# Side-chain swaps in a nanobody against a DUF4258 protein

The target was a DUF4258 domain-containing protein from the Terrabacteria group.

Target sequence: MSEGPDYAELRRIFEAKQYVLTAHASSRAIERDIDDFEIEEAVLAGSVIEDYPDDKYSPSCLILGRTRRGRILHVHLCYPPTVKVITVYEPSPDEWESDLKTRKS

Starting nanobody, numbered sequentially along the chain: QVQLVESGGGLVQPGGSLRLSCAASGITYRINEMGWYRQAPGKQRELVARSELFAPKEYADSVKGRFTISRDNDKSTVYLQMNSLKPEDTAVYYCNIKEFDPSIGDFLESWGQGTQVTVSS

Modelled complex:
Amino acid sequence: MSEGPDYAELRRIFEAKQYVLTAHASSRAIERDIDDFEIEEAVLAGSVIEDYPDDKYSPSCLILGRTRRGRILHVHLCYPPTVKVITVYEPSPDEWESDLKTRKS
Amino acid sequence: QVQLVESGGGLVQPGGSLRLSCAASGITYRINEMGWYRQAPGKQRELVARSELFAPKEYADSVKGRFTISRDNDKSTVYLQMNSLKPEDTAVYYCNIKEFDPSIGDFLESWGQGTQVTVSS
């Protein structure tokens, strides 16, 4: 039984702007025309759709969220106490079921 | 020390096909991204195709519909299937990987030495 991430703490960190965008995440956000406010909106209004607590390098999760303008984003980030956004993108139906939460095999 | 070995390049006629391979060894962390870049003489290196763990595969506009990137994680190998080749695809093709290093919270990037692809009649 997975306990999942401490999303309340994640929300608090994002509300306080105490997260970090990795250089990679910043570069990909620029390439994908995703601004920092959209990342924040997606995390704060979103939900964890995949959880990687046993990732041997750093526990992480994937969040699905809708921005204020209606854009759907996936945000991959590390768990507290050091929250870093690893990457961000718009999910594709080529890789995800129509709910954009379930991976296609 | 990470090593990337590209293969599969060569001379091909316009309209032909080639399949590039890049085998990685000496990997320390999880490979988060594998990709192909190319550089023609006198030009800057440009992205051709990229495969991330979670994001959709990405292709340069000039190769969409003709090139396909794929991975074999068991062999730590990335492939580029190149169909309908054109003279403008002539370049040295480089394999690139990025490993996420959690101790620095960022990526380590490694490059192959390149394989020549020449498309000419």
């Amino acid at each position: 039984m997975s306990e999942g991430p401490d999303y309340a703490e994640l929300r608090r960190i994002f509300e306080a702007k105490q997260y970090v965008l990795t250089a990679h995440a910043s570069s990909r956000a620029i390439e994908r025309d995703i601004d920092d406010f959209e990342i924040e909106e997606a995390v704060l209004a979103g939900s964890v759709i995949e959880d990687y607590p046993d990732d041997k390098y750093s526990p992480s999760c994937l969040i699905l969220g809708r921005t204020r303008r209606g854009r759907i984003l996936h945000v991959h980030l590390c768990y507290p106490p050091t929250v870093k956004v690893i990457t961000v993108y718009e999910p594709s139906p080529d890789e995800w079921e129509s709910d954009l939460k379930t991976r296609k095999s | 020390q990470v090593q990337l070995v590209e293969s599969g390049g060569g001379l091909v006629q316009p309209g032909g096909s080639l399949r590039l391979s890049c085998a990685a060894s000496g990997i320390t962390y999880r490979i988060n991204e594998m990709g192909w870049y190319r550089q023609a003489p006198g030009k800057q290196r440009e992205l051709v195709a990229r495969s991330e763990l979670f994001a959709p595969k990405e292709y340069a506009d000039s190769v969409k519909g003709r090139f396909t990137i794929s991975r074999d994680n068991d062999k730590s190998t990335v492939y580029l299937q190149m169909n309908s080749l054109k003279p403008e695809d002539t370049a040295v093709y480089y394999c690139n990987i990025k490993e996420f290093d959690p101790s620095i919270g960022d990526f380590l990037e490694s490059w192959g030495q390149g394989t020549q692809v020449t498309v000419s009649s």

Every structure and binding effect described here was computed, not measured.

## CDR2 and CDR3 contacts

Round 1 made F54->T + P56->M in the binder. F54 had packed against the target's Y52, H76, Y89 and R103, and P56 against Y89 and S92. Predicted affinity was essentially unchanged, so the starting design remained the parent, the best so far. T54 kept a backbone hydrogen bond to target Y89 and added another hydrogen bond there, while M56 lay against R32 and Y89. The phenyl ring seemed replaceable.

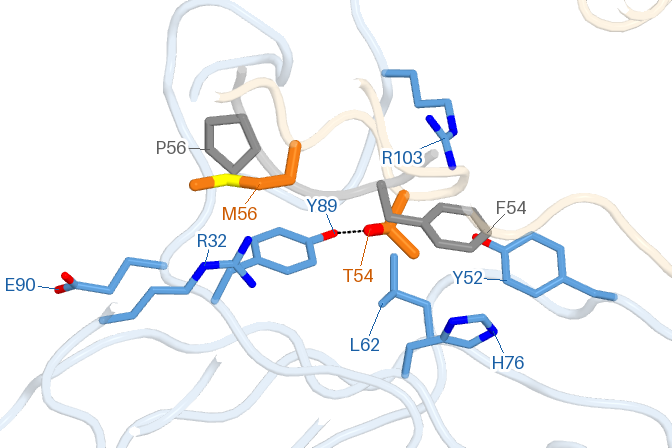
F54->T + P56->M near target R32, H76 and Y89, with old side chains gray, new ones orange and target residues blue. Each close-up shows one of several predicted models, with close polar atoms joined by dashes; some don't hold up in repeat predictions, and the text doesn't count them.

Round 2 tried D106->S, at a CDR3 aspartate that only grazed the target's T22, A23 and H24. Computed against the parent, the outcome was flat, and the swap was dropped. Serine made no lasting contact, suggesting that this charge mattered little.

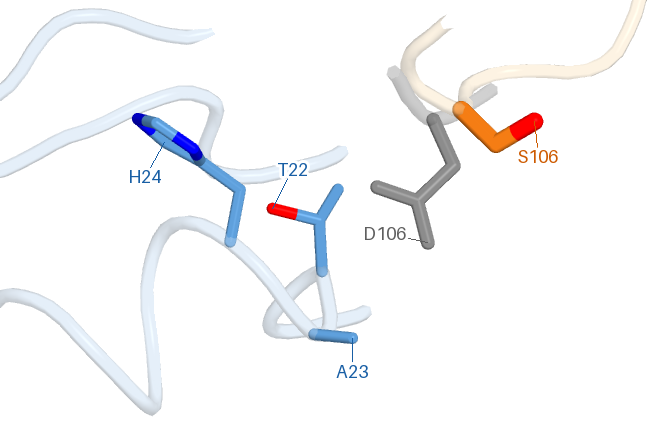
D106->S beside target T22, A23 and H24.

## CDR2 charges and their neighbors

Round 3 tested R50->A. The arginine had formed a salt bridge with target E31 and packed on R28, despite the like charges of R28 and R32. What the swap did, basically, was reduce predicted binding, and it was discarded. No reliable binding mode emerged. The bridge and packing probably outweighed the repulsion.

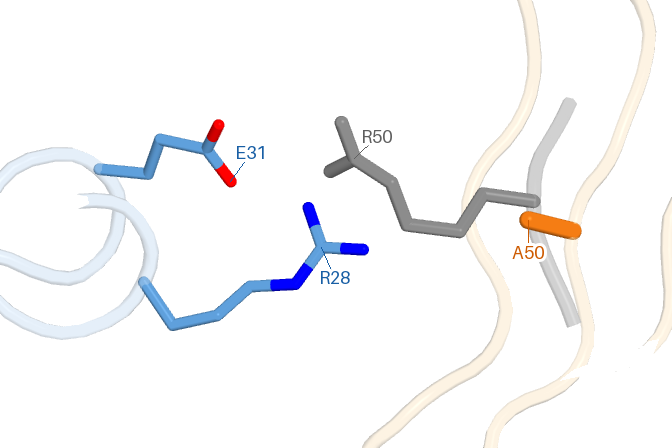
R50->A with target R28 and E31.

Round 4 combined E52->A + A55->Y. E52 had formed salt bridges with the target's R28 and R32, and A55 had rested on Y89. With both in place, the binder appeared to underperform the parent in the model, and its position became uncertain. Lost charge pairing or crowding at Y89 could have been responsible. Neither swap was kept.

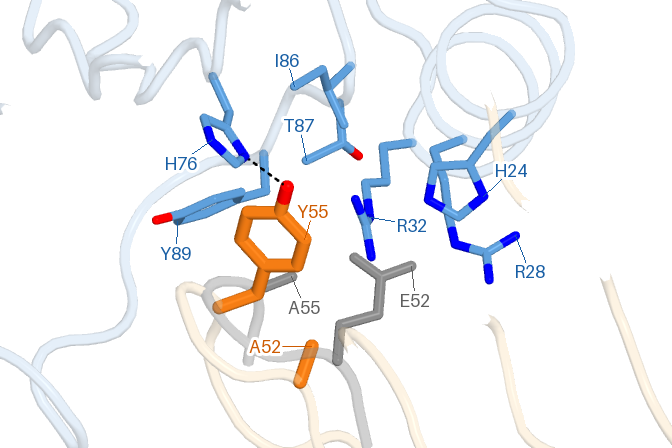
E52->A + A55->Y near target R28, R32 and Y89.

Round 5 paired E52->Q + G105->E, changing the same bridging glutamate and a CDR3 glycine that brushed target T22 and K84. Predicted affinity fell, and the parent stood. Again the complex could not be placed with confidence. Both designs lacking the charge at 52 had lost ground, suggesting that it mattered, though each carried a second swap.

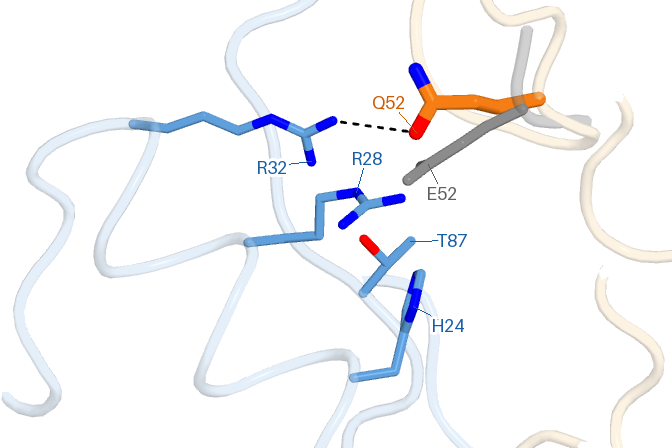
E52->Q with target H24, R28, R32 and T87.

Round 6 made L53->E, where leucine had made only glancing contact with target R103. The computed outcome was positive for binding, and this became the parent. Glutamate was scarcely closer, so direct contacts did not explain the gain, although longer-range attraction to the arginine was plausible.

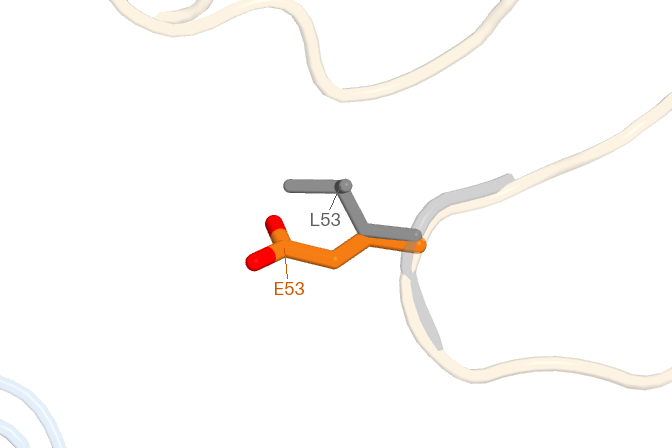
L53->E, with no target residue near enough to draw.

## The loops facing target Y89 and I86

Round 7 introduced F54->G + F100->Y + D101->G. F54 had occupied the target's Y52, H76, Y89 and R103 patch, F100 had packed on C78 and I86, and D101 had no stable partner. Together they boosted predicted binding greatly, and all were carried forward.

The binder shifted on the target. The G54 backbone hydrogen-bonded to the target's S92 backbone and to E95 and W96, Y100 packed on Y57 and H76, and G101 grazed Y57. Binder E52 gained hydrogen bonds to target H24 and T87. Removing the ring may have let the CDR2 backbone approach, but no swap was isolated.

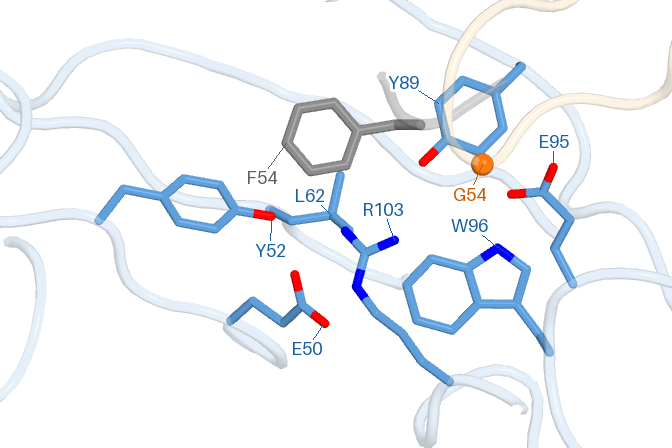
F54->G among target Y52, Y89, E95, W96 and R103.

Round 8 tried A55->L + I104->V. A55 had sat against target Y89, and I104 against Y57, S58, C78 and I86. With these swaps, the modelled binder fell far short of the parent, and both were dropped. No dependable pose remained. Leucine may have been too bulky, valine too short, or both.

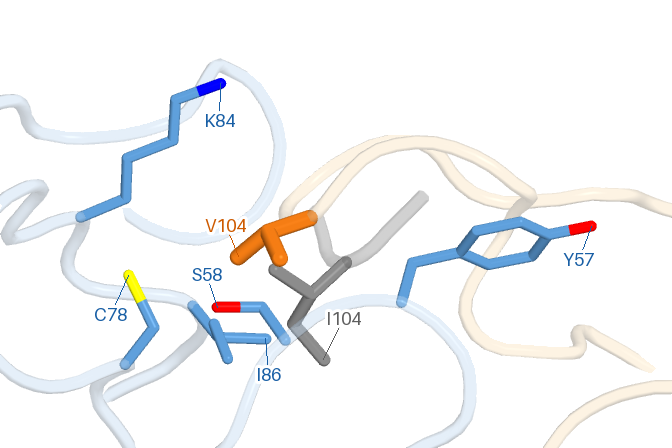
I104->V with target Y57, S58, C78, K84 and I86.

Round 9 changed that alanine on target Y89 alone, with A55->N. Predicted affinity dropped sharply, and alanine stayed. The binding mode was again unresolved. Tyrosine, leucine and asparagine had all appeared here in weaker designs, pointing to limited room, though only asparagine was tested singly.

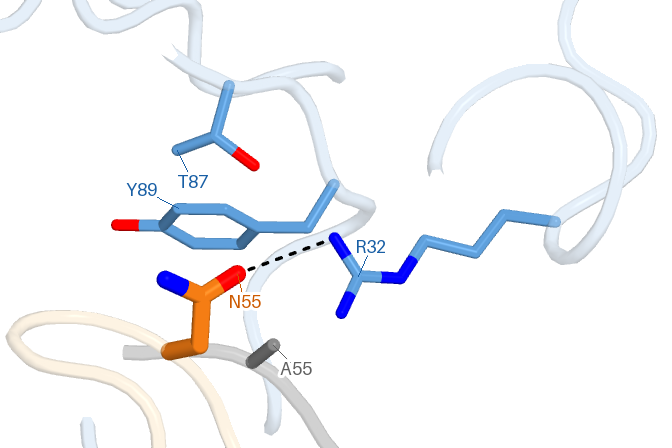
A55->N with target R32, T87 and Y89.

Round 10 made G54->F + I104->F + G105->N. G54 had bonded to target S92, E95 and W96, I104 had packed on Y57, S58, C78 and I86, and G105 had skimmed T22. The computed result was negative for binding, so the parent was retained. F54 returned to the target's aromatic patch, F104 lacked the Y57 contact, and N105 hydrogen-bonded to K84. The backbone bonds at 54 and binder E52's bonds to H24 and T87 disappeared, probably costing more than the new contacts supplied.

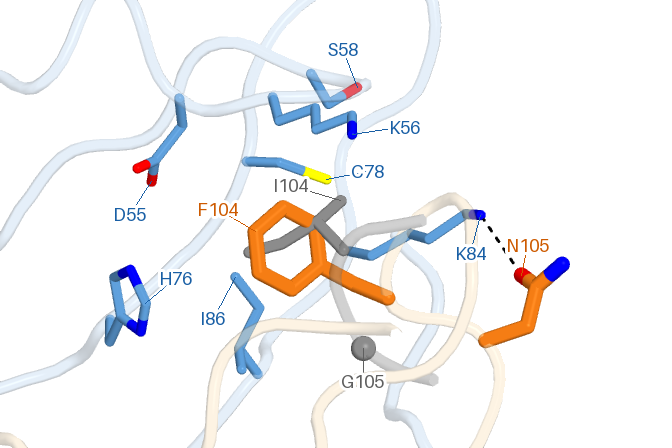
I104->F + G105->N near target S58, C78, K84 and I86.

## CDR1 and the CDR2 turn

Round 11 tested R30->K, at an arginine salt-bridged to target D55. This left predicted binding about as it was, and it was not adopted. K30 packed on target Y57 and made a backbone hydrogen bond to it, while binder T28 and Y29 picked up contacts with K56 and Y57. These apparently offset the lost bridge.

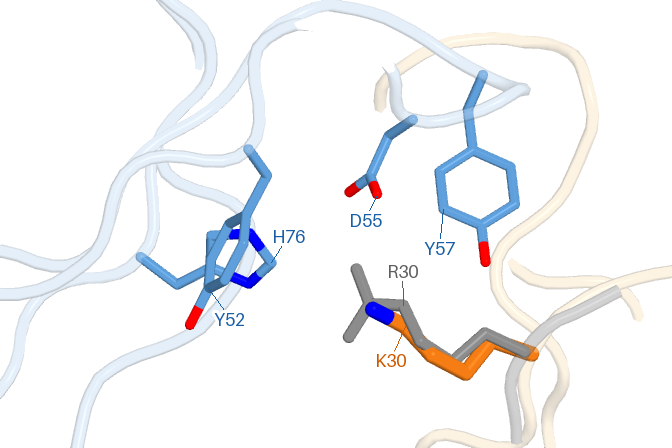
R30->K with target Y52, D55, Y57 and H76.

Round 12 combined T28->S + P56->Y. T28 had lightly touched target K56, and P56 had packed on S92. With the pair in place, the binder was predicted to outbind the parent, and it replaced it. S28 had no persistent contact, whereas Y56 spread across the target's E90, P91, S92 and P93. Aromatic rings pack well on prolines, making tyrosine the likelier contributor, though it was not tested alone.

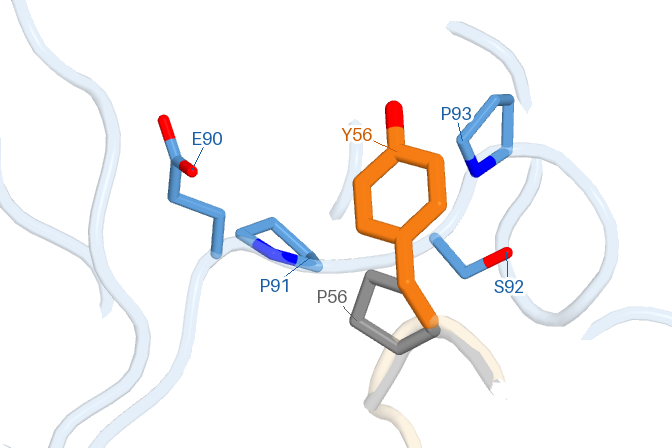
P56->Y along target E90, P91, S92 and P93.

Round 13 restored starting residues with E53->L + G54->F + Y56->P. By then E53 had formed a salt bridge with target R103, G54 held its backbone bonds, and Y56 covered E90 to P93. Predicted affinity was greatly reduced, and the parent stood. L53 lost its partner, F54 traded those bonds for ring packing, and P56 reached only Y89 and S92. Binder E52 also lost target T87. The result supported the parent's CDR2 residues as a group.

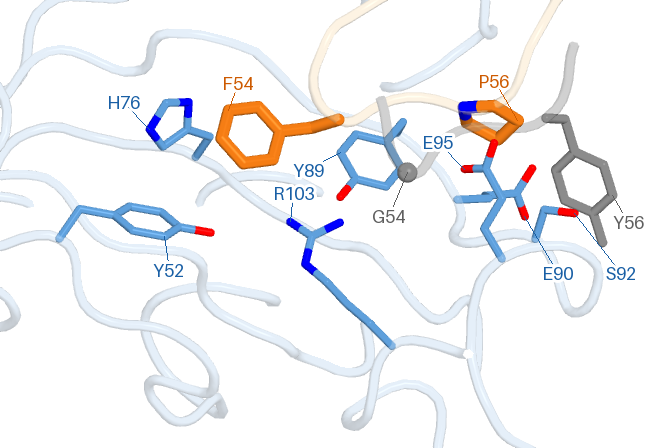
G54->F + Y56->P near target Y52, H76, Y89 and S92.

Round 14 tried N32->L, where asparagine had just brushed target H24. The computed comparison was flat, so asparagine remained. Leucine packed on H24, but binder G54 lost its bond to target E95, perhaps cancelling any benefit.

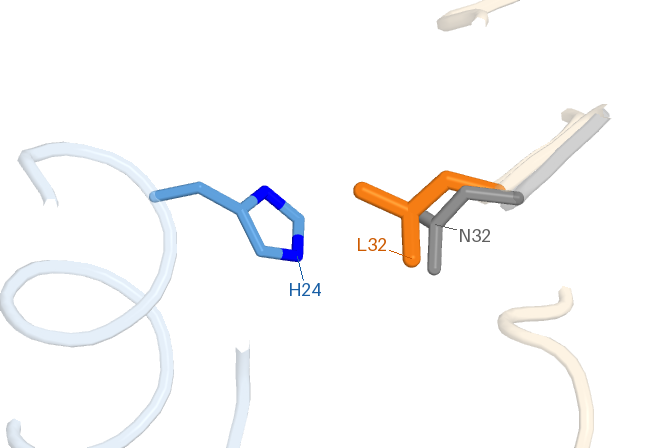
N32->L beside target H24.

## CDR3 and its surroundings

Round 15 made S103->G, at a binder serine with no regular target contact. The swap raised predicted binding and entered the parent. G103 only grazed target Y57, but neighboring I104 gained a backbone hydrogen bond to target K84, while binder E52 lost its bridge to R28. Glycine's flexibility may have let the loop settle closer.

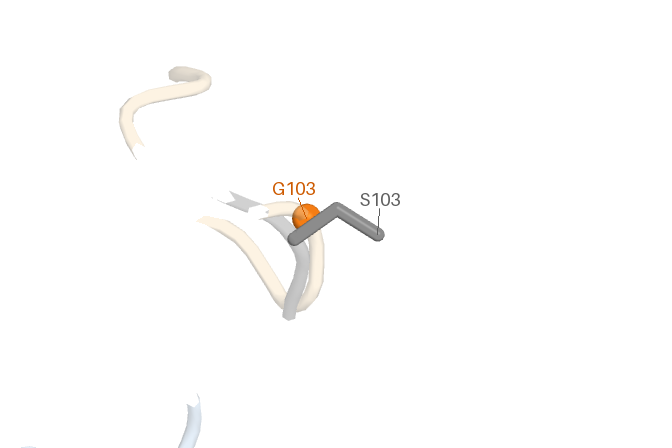
S103->G, with no target residue close enough to show.

Round 16 combined N32->L + E99->Q + F107->L. N32 had skimmed target H24 and T87, E99 had no steady partner, and F107 had packed on H24 and I86. The modelled binder appeared to match the parent, and the swaps were set aside. L32 grazed H76 and I86, Q99 stayed unengaged, and L107 kept only H24. Binder K98, Y100 and I104 also lost contacts, which were seemingly dispensable here.

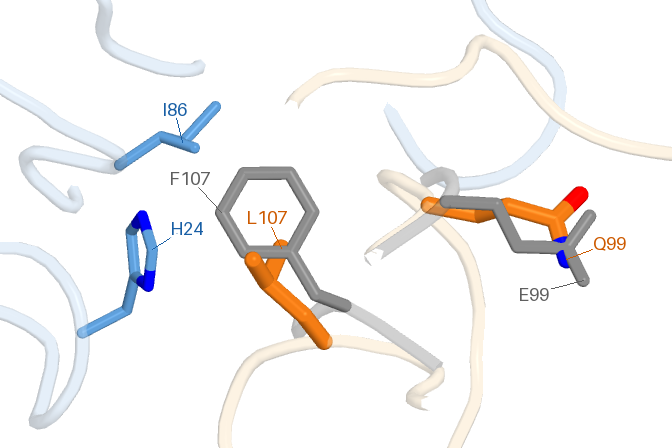
E99->Q + F107->L with target H24 and I86.

Round 17 tested L108->I, at a leucine without sustained target contact. Predicted affinity was reduced, and leucine stayed. Isoleucine made no steady contact either, so the interface offered no explanation. Branching near the backbone may have disturbed the loop.

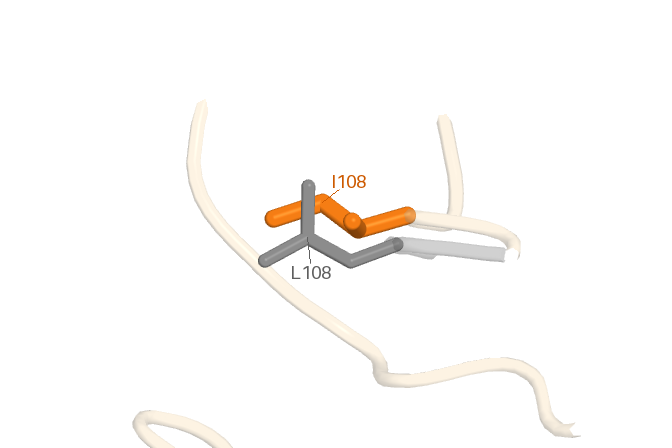
L108->I, with no target residue within drawing range.

## The resulting interface

The best design came from round 15 and carried T28->S + L53->E + F54->G + P56->Y + F100->Y + D101->G + S103->G. It was predicted to bind far better than the start, with a confidently modelled interface.

Its sequence: QVQLVESGGGLVQPGGSLRLSCAASGISYRINEMGWYRQAPGKQRELVARSEEGAYKEYADSVKGRFTISRDNDKSTVYLQMNSLKPEDTAVYYCNIKEYGPGIGDFLESWGQGTQVTVSS

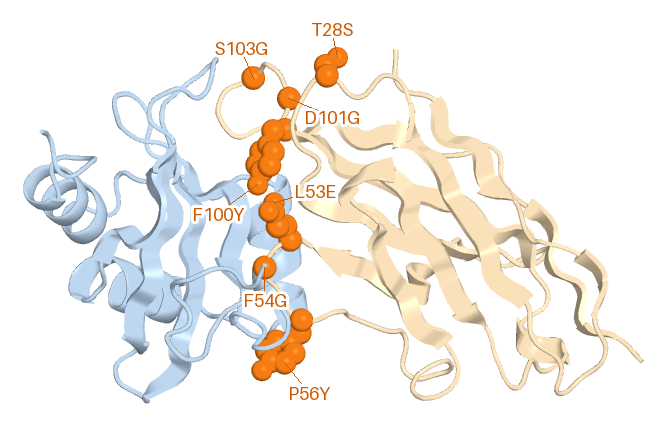
The whole final complex, with the target pale blue, the binder pale orange and side chains that differ from the start as orange spheres.

The predictions favored a binder whose CDR2 complemented the target's charges: R50 paired with target E31, E52 and E58 with R32, and E53 with R103, joined by CDR1's E33 at target R28. They favored small residues at binder 54 and 55, letting the backbone reach target S92, E95 and W96 while alanine met Y89, followed by an aromatic at 56 over P91 and P93. In CDR3, Y100, I104 and F107 covered the target's H24, H76, C78 and I86, with flexible glycine preferred to serine at 103. Binder positions 30, 32, 99, 106 and 107 tolerated the swaps tried.

The predictions argued against alanine at 50, enlarging A55 and isoleucine at 108. Less certainly, since these swaps came in combinations, they also disfavored neutralizing E52, replacing I104 and returning phenylalanine to 54.